# Reading a Minibinder Interface on YbeY

The target is endoribonuclease YbeY from Gammaproteobacteria, and the binder is an 80-residue minibinder.

Target sequence: MEIELDLDIADNLQQVPTEEQFRGWITQALTAGGYNKNSVELSVMVVSETVSQTLNDQYRGKNKPTNVLSFPAEIPEFVESELIGDMVICAPLVQKEAEQQNKSLQDHWAHLTVHGCLHLLGFDHIEDEEAEQMEAIEIKVLQQLGIANPYLLIES

Starting binder sequence: MIEELKKIIKKILKKFKEEYKKMIKLFKKFRKIGSGNISPEEKDQLSRFPTKRFERRSRRYIRSYDRLLYLLRKLEKEEQ

Computed backbone of the complex, before any changes:
Amino acid sequence: MEIELDLDIADNLQQVPTEEQFRGWITQALTAGGYNKNSVELSVMVVSETVSQTLNDQYRGKNKPTNVLSFPAEIPEFVESELIGDMVICAPLVQKEAEQQNKSLQDHWAHLTVHGCLHLLGFDHIEDEEAEQMEAIEIKVLQQLGIANPYLLIES
Amino acid sequence: MIEELKKIIKKILKKFKEEYKKMIKLFKKFRKIGSGNISPEEKDQLSRFPTKRFERRSRRYIRSYDRLLYLLRKLEKEEQ
Repeated sequence: MEIELDLDIADNLQQVPTEEQFRGWITQALTAGGYNKNSVELSVMVVSETVSQTLNDQYRGKNKPTNVLSFPAEIPEFVESELIGDMVICAPLVQKEAEQQNKSLQDHWAHLTVHGCLHLLGFDHIEDEEAEQMEAIEIKVLQQLGIANPYLLIES
Repeated sequence: MIEELKKIIKKILKKFKEEYKKMIKLFKKFRKIGSGNISPEEKDQLSRFPTKRFERRSRRYIRSYDRLLYLLRKLEKEEQ
């Protein structure tokens, strides 16, 4: 599978994964998510809280930063395309969440990247059955990466 | 037969035009950057998002439209 990745990382962000790490996580997510074409195009934009908040407000009407925004390509089926869309990941928020949840930063990056990829493929968490299907795929990918199930209910 | 195929292609071409117009409207809406304490570097990154998204999507629409239009023209010539 040929991956055309446009990786746009803001200046002065700390501990952002390498392009090779993103490519590896994306490959595993696409394979597990049933992507079956020989090539794929997507973008990943790694942003500050300010940029995340601005995009979340503009596109979703929520004036707050968020960990991942997924923008499917929304290309009609009658248009043949290898483009699946764009993800926007807020690096400071990923770091804060990993610390708050007592998780490895790398593991949290992997989870959110896989999560965003599945959204680009059209999976969703709106209905219980869809959420179960998407979460099952995420758990499988993360296990193959050596990462614990992020959906275990852990109260501290 | 050929006439039905030409009707289907024309209908799809009309849908292409409608979807492309929607895409242009969204692009124009989202090019505007909100106010606030946004650094020049953040503003540059914000401006790239809608522009690159539009360019990637529009390339696919134009490519598919041109292919279908070429097919329609061939079908029209074969009937003459």

Every structure and outcome below is computed: the answers describe predicted changes in binding, not measured ones.

## E41Q

The starting design serves as the parent sequence here. Its Glu41 sits in helix 2. Could E41Q give the binder a tighter hold on the target?

No, the predicted hold stays similar. Glu41 only grazes the target's Asp11, and Gln41 does the same. The edit removes a negative charge near an acidic residue, but the contact is probably too slight for that to matter. The parent sequence stays as it is.

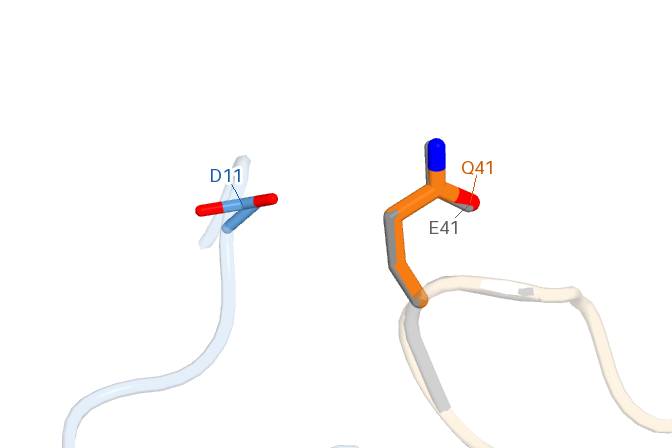
Close-up of E41Q beside target Asp11, with the old side chain gray, the new one orange and the target blue. Here and below, any dashes link polar atoms that lie close in one sampled model; the text follows the consensus of the predictions, so the two can differ.

## F16M

I need a binder at least as good as the parent sequence. Does the F16M mutant, edited in helix 1, clear that bar?

Yes, it is predicted to match it, though not to surpass it, so the parent is kept. Phe16 lies against the target's Phe78 and Val79. Met16 keeps the Phe78 contact but loses Val79, and the binder's Ser64 lets go of Val79 too. Methionine is also hydrophobic, which may be why so little changes overall.

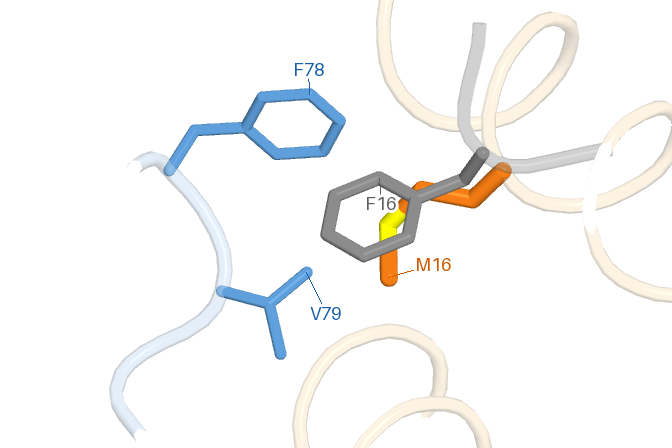
Close-up of F16M with target Phe78 and Val79.

## R63I

Arg63 is in helix 2. Could R63I boost the binder's affinity for the target?

No, binding likely stays level, and the parent sequence is unchanged. Arg63 forms a salt bridge with the target's Glu82, while Ile63, which has no charge, makes no lasting contact. Losing an ion pair without a predicted penalty suggests that this one adds little to the total.

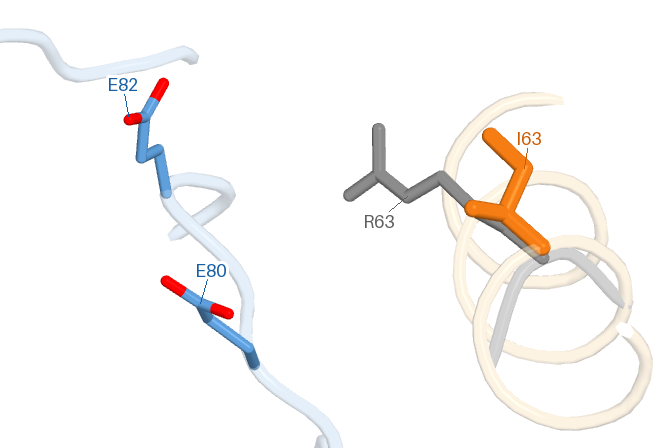
Close-up of R63I with target Glu80 and Glu82.

## N37D

Asn37 sits in the loop between the helices. Does the N37D mutant lose affinity for the target?

No, affinity is predicted to be preserved, and the parent sequence stays in place. Asn37 has only a marginal contact with the target's Thr50, and Asp37 has none that lasts. There was probably too little interaction here for the new negative charge to disturb.

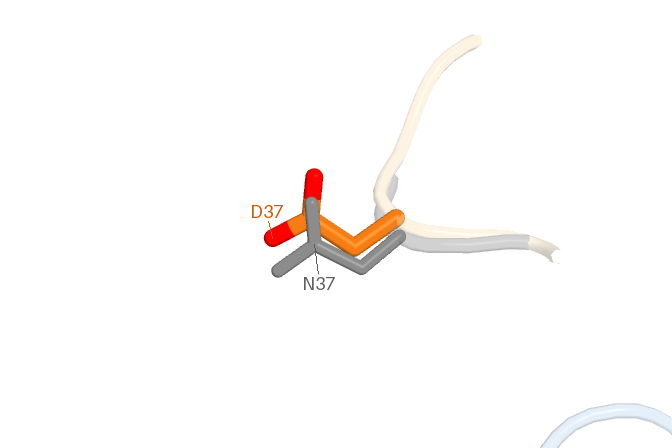
Close-up of N37D, where no target residue is close enough to be drawn.

## F16T

Position 16 again, this time with a small polar side chain. Describe the predicted binding consequence of F16T.

Improvement. Thr16 becomes part of the parent sequence. On its own account the edit looks like a loss, since Phe16 packs against the target's Phe78 and Val79 and Thr16 scarcely reaches them. The gains lie elsewhere: the binder's Glu19 now rests on Pro76, Tyr61 on Val79, and the Arg63 side chain hydrogen-bonds to the backbone of Glu80, although Ser64 gives up Val79. Perhaps the smaller residue leaves room for this rearrangement, but the contacts don't prove it.

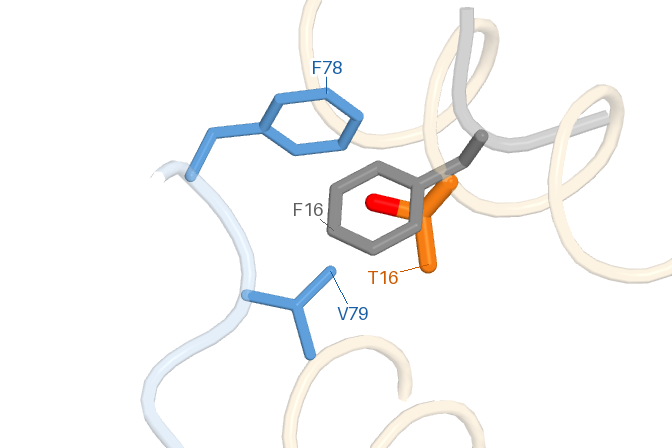
Close-up of F16T with target Phe78 and Val79.

## Q45D

Gln45 is in helix 2. Could Q45D give the binder a tighter hold on the target?

No, a much looser hold is predicted, and the parent sequence is retained. Gln45 hydrogen-bonds to the target's Asp8 side chain and to the backbone of Asp8 and Val46, and it also packs against Ala10 and Met45. With Asp45, the model no longer settles on a trustworthy placement, so there are no new contacts to read. A likely reason is repulsion, as the edit sets a negative charge near the target's Asp8.

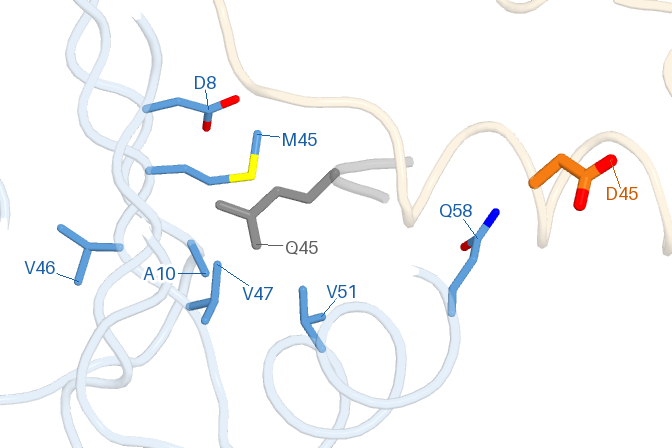
Close-up of Q45D, laid onto the earlier design's pose, with target residues including Asp8, Met45 and Val46.

## Q45W

I need a binder at least as good as the parent sequence. Does the Q45W mutant clear that bar?

No, it is predicted to fall far short, and the parent sequence stands. The same Gln45 contacts with Asp8, Ala10, Met45 and Val46 are at stake, and again no reliable docked arrangement emerges. Tryptophan is far bulkier than glutamine, and probably does not fit a site that suits a slim amide.

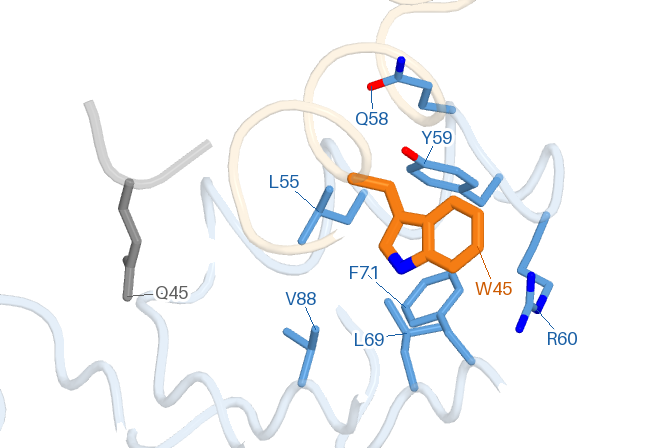
Close-up of Q45W, laid onto the earlier design's pose, with target residues including Leu55, Tyr59 and Phe71.

## E41Q, revisited

The parent sequence now carries Thr16. Could E41Q boost the binder's affinity in this setting?

No, binding likely stays level, and Glu41 is kept. Both the old and the new side chain make only a glancing contact with the target's Asp11. As before, the position seems too peripheral for its charge to count for much.

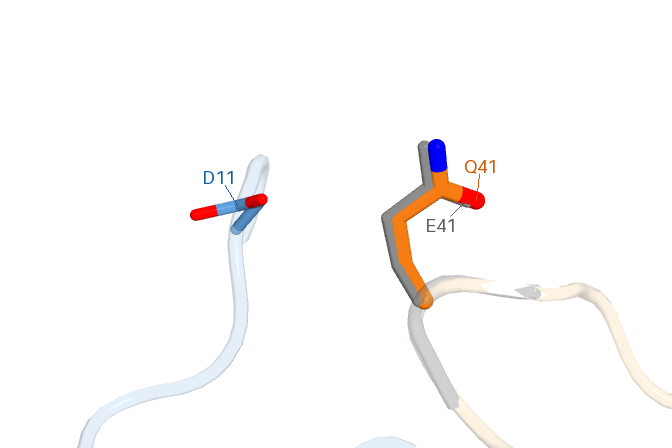
Close-up of E41Q, in the parent with Thr16, beside target Asp11.

## I38Y

Ile38 sits in the loop, where it brushes the target's Thr50 and Thr54. Does the I38Y mutant lose affinity for the target?

No, affinity is predicted to be preserved, but it does not rise, so Ile38 stays. Tyr38 packs properly on both threonines and hydrogen-bonds to Thr54, as its larger, partly polar side chain allows. Elsewhere the contacts reshuffle. Lys11 gains Phe78 and Leu26 gains Tyr59, while Lys15 swaps Phe78 for Pro76, Glu19 loses Pro76, and the backbone of Phe30 loses its hydrogen bond to Gln58. The local gain may be offset by these shifts.

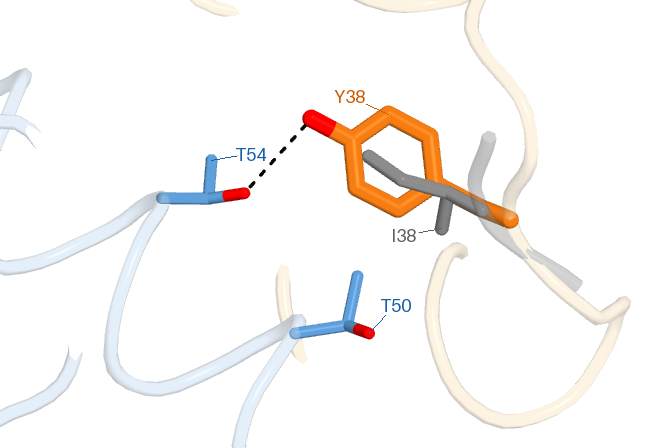
Close-up of I38Y with target Thr50 and Thr54.

## E42D

Glu42 is in helix 2. Describe the predicted binding consequence of E42D.

None. The parent sequence keeps Glu42. That residue hydrogen-bonds to the target's Ser48 and packs on Thr50 and Val51. Asp42, one carbon shorter, holds on to Ser48 and Val51 but loses Thr50. Keeping the acidic group probably preserves what matters most here.

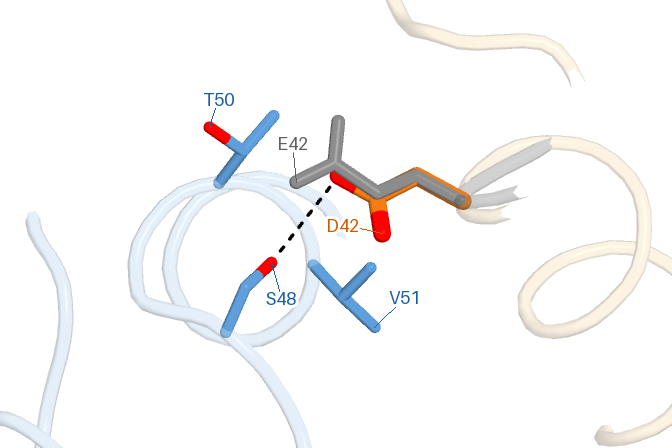
Close-up of E42D with target Ser48, Thr50 and Val51.

## K15L

Lys15 is in helix 1, packed against the target's Phe78. Could K15L give the binder a tighter hold on the target?

Yes, a tighter hold is predicted, and Leu15 joins Thr16 in the parent sequence. Leu15 packs on Pro76 instead, a nonpolar partner that plausibly suits leucine better than a charged lysine. Around it, Ile8 gains Phe78, Leu26 packs on Gln58 and Lys29 hydrogen-bonds to Gln58. In exchange, Glu19 loses Pro76, and Phe30 loses both its packing on Tyr59 and its backbone hydrogen bond to Gln58.

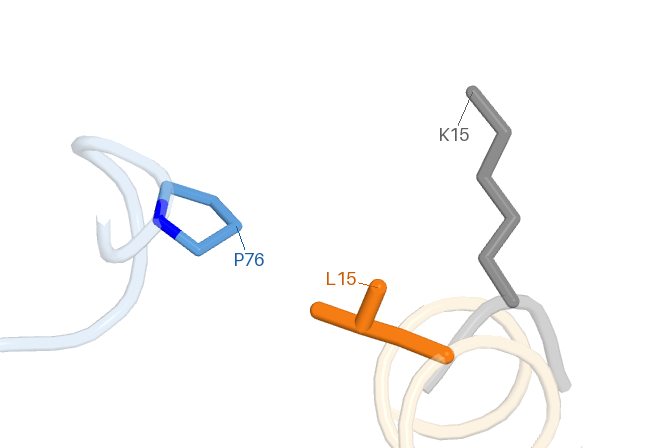
Close-up of K15L with target Pro76, the old binder laid onto the new pose.

## Q45D, revisited

The parent sequence now carries Leu15 and Thr16, and I need a binder at least as good. Does the Q45D mutant clear that bar?

No, it is predicted to fall short, so Gln45 remains. This time the model does place the binder, which makes the loss visible. Asp45 packs on the target's Met45 and Val51, but every hydrogen bond that Gln45 made to Asp8 and Val46 is gone. Repulsion from Asp8 again offers a simple explanation. In helix 1, Leu15 returns to Phe78, and Ile8 and Leu26 lose their contacts with Phe78 and Gln58.

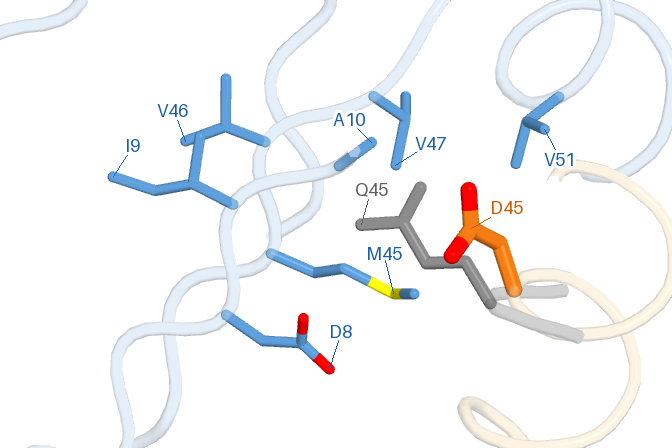
Close-up of Q45D, in the parent with Leu15 and Thr16, with target residues including Asp8, Met45 and Val46.

## K11I

Lys11 lies one helical turn before Leu15. Could K11I boost the binder's affinity for the target?

No, the edit is predicted to weaken binding, and Lys11 is kept. Lys11 packs on the target's Phe78, whereas Ile11 finds no lasting partner, perhaps because its side chain is shorter. Neighbors shift as well: Leu15 moves from Pro76 to Phe78, Ile8 loses Phe78 and Leu26 loses Gln58, while Glu19 gains Pro76 and Phe30 gains Tyr59.

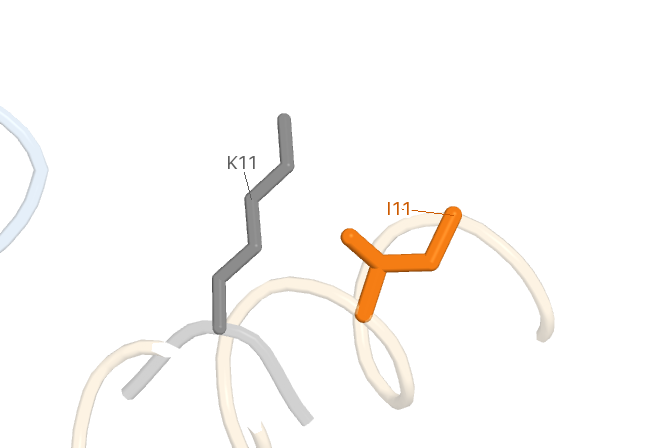
Close-up of K11I, the old binder laid onto the new pose, where no target residue is close enough to be drawn.

## K52R

Lys52, in helix 2, just touches the target's Asp6. Does the K52R mutant lose affinity for the target?

No, affinity is predicted to be preserved, without a gain, so Lys52 stays. Arg52 forms salt bridges with both Asp6 and Asp8, as expected of a positive side chain near two acids. Yet Arg53 loses its hydrogen bond to the backbone of Phe71, and Phe49 gives up its packing on Asp86 as Arg53 takes it up. These changes may cancel out.

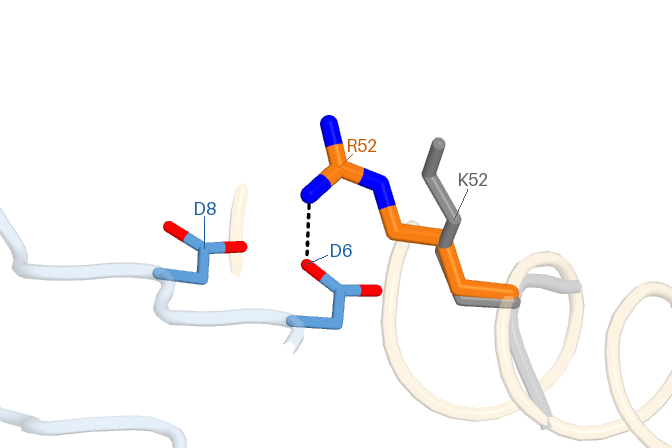
Close-up of K52R with target Asp6 and Asp8.

## E42D, revisited

Describe the predicted binding consequence of E42D, now alongside Leu15 and Thr16.

None. Glu42 is retained. Asp42 once more keeps the Ser48 hydrogen bond and the Val51 packing while losing Thr50. Arg53 also loses its bond to the Phe71 backbone, and Arg60 its packing on Leu83. The retained acid is again the likeliest reason that binding holds level.

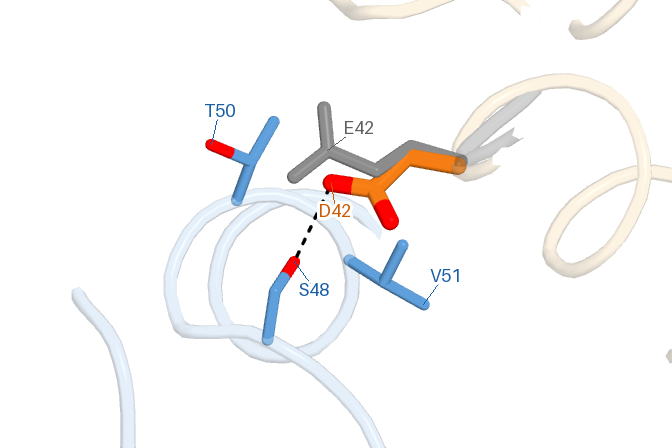
Close-up of E42D, in the parent with Leu15 and Thr16, with target Ser48, Thr50 and Val51.

## R63Q

Arg63 now bonds to the backbone of the target's Glu80 as well as pairing with Glu82. Could R63Q give the binder a tighter hold?

No, the predicted hold stays similar, and Arg63 is kept. Gln63 makes no lasting contact. Arg60 also drops its salt bridge with Glu82, and Arg53 trades its Phe71 backbone bond for packing on Asp86. That so much can go at no predicted cost suggests these outer polar contacts are worth little.

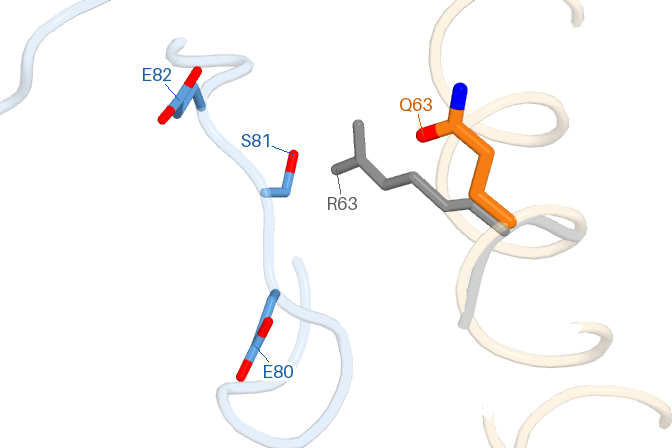
Close-up of R63Q with target Glu80, Ser81 and Glu82.

## R63N

I need a binder at least as good as the parent sequence. Does the R63N mutant clear that bar?

Yes, it is predicted to match it, but with no gain the parent sequence stands. Asn63, short and uncharged, loses both the Glu80 and Glu82 contacts, and Arg60 lets go of Glu82 and Leu83. The reading is the same as for glutamine: the charge at 63 appears dispensable.

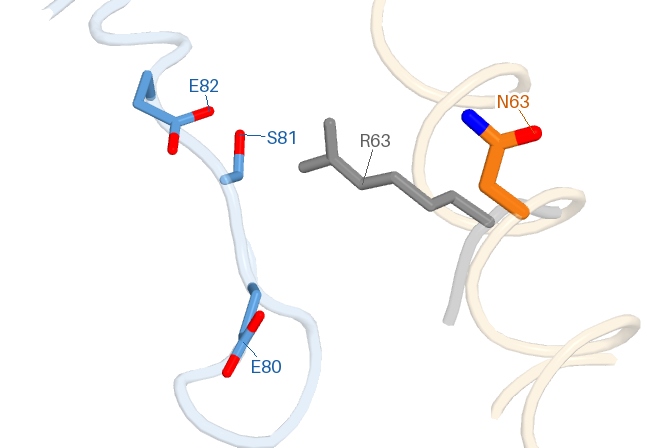
Close-up of R63N with target Glu80, Ser81 and Glu82.

## The best design

The overall best is the starting design with F16T + K15L, and it is predicted to bind far better than the start.

Final binder sequence: MIEELKKIIKKILKLTKEEYKKMIKLFKKFRKIGSGNISPEEKDQLSRFPTKRFERRSRRYIRSYDRLLYLLRKLEKEEQ

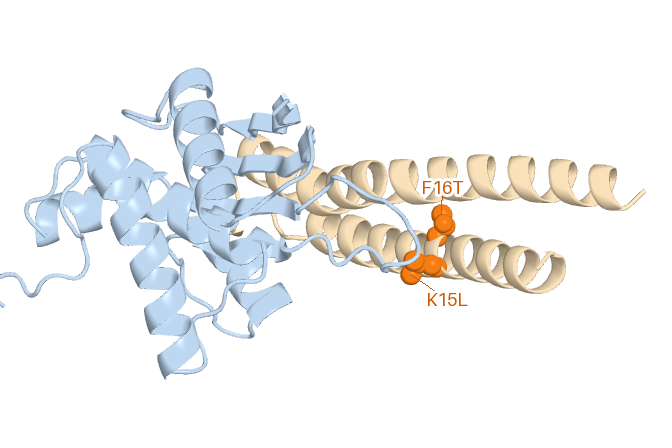
The whole final complex, target pale blue and binder pale orange, with the side chains that differ from the start as orange spheres.

## What this target wants from a binder

The predictions favor a helix 2 that carries most of the interface. The binder's position 45 is its most sensitive tested site. It wants glutamine, whose amide reaches the target's Asp8 and Val46; aspartate and tryptophan are both best avoided there. Nearby, the binder's Leu46 and Phe49 fill a nonpolar patch that includes the target's Val51, Leu55, Phe71 and Val88, while the binder's Arg48, Arg53, Arg56, Arg59 and Arg60 face the target's acids. Those residues were never edited, so their importance is inferred from contacts alone.

An acid at 42 suits the target's Ser48, and either length serves. Positions 37, 38, 41, 52 and 63 tolerate the edits tried, so extra contacts there should not be expected to add affinity.

In helix 1, the predictions favor leucine at 15, against the target's Pro76, and threonine at 16, where phenylalanine and methionine rank about level with each other; why threonine does better is less clear. Lysine at 11 is better kept than changed to isoleucine. Greasier is therefore not always better on this helix, and a contact gained is not always affinity gained.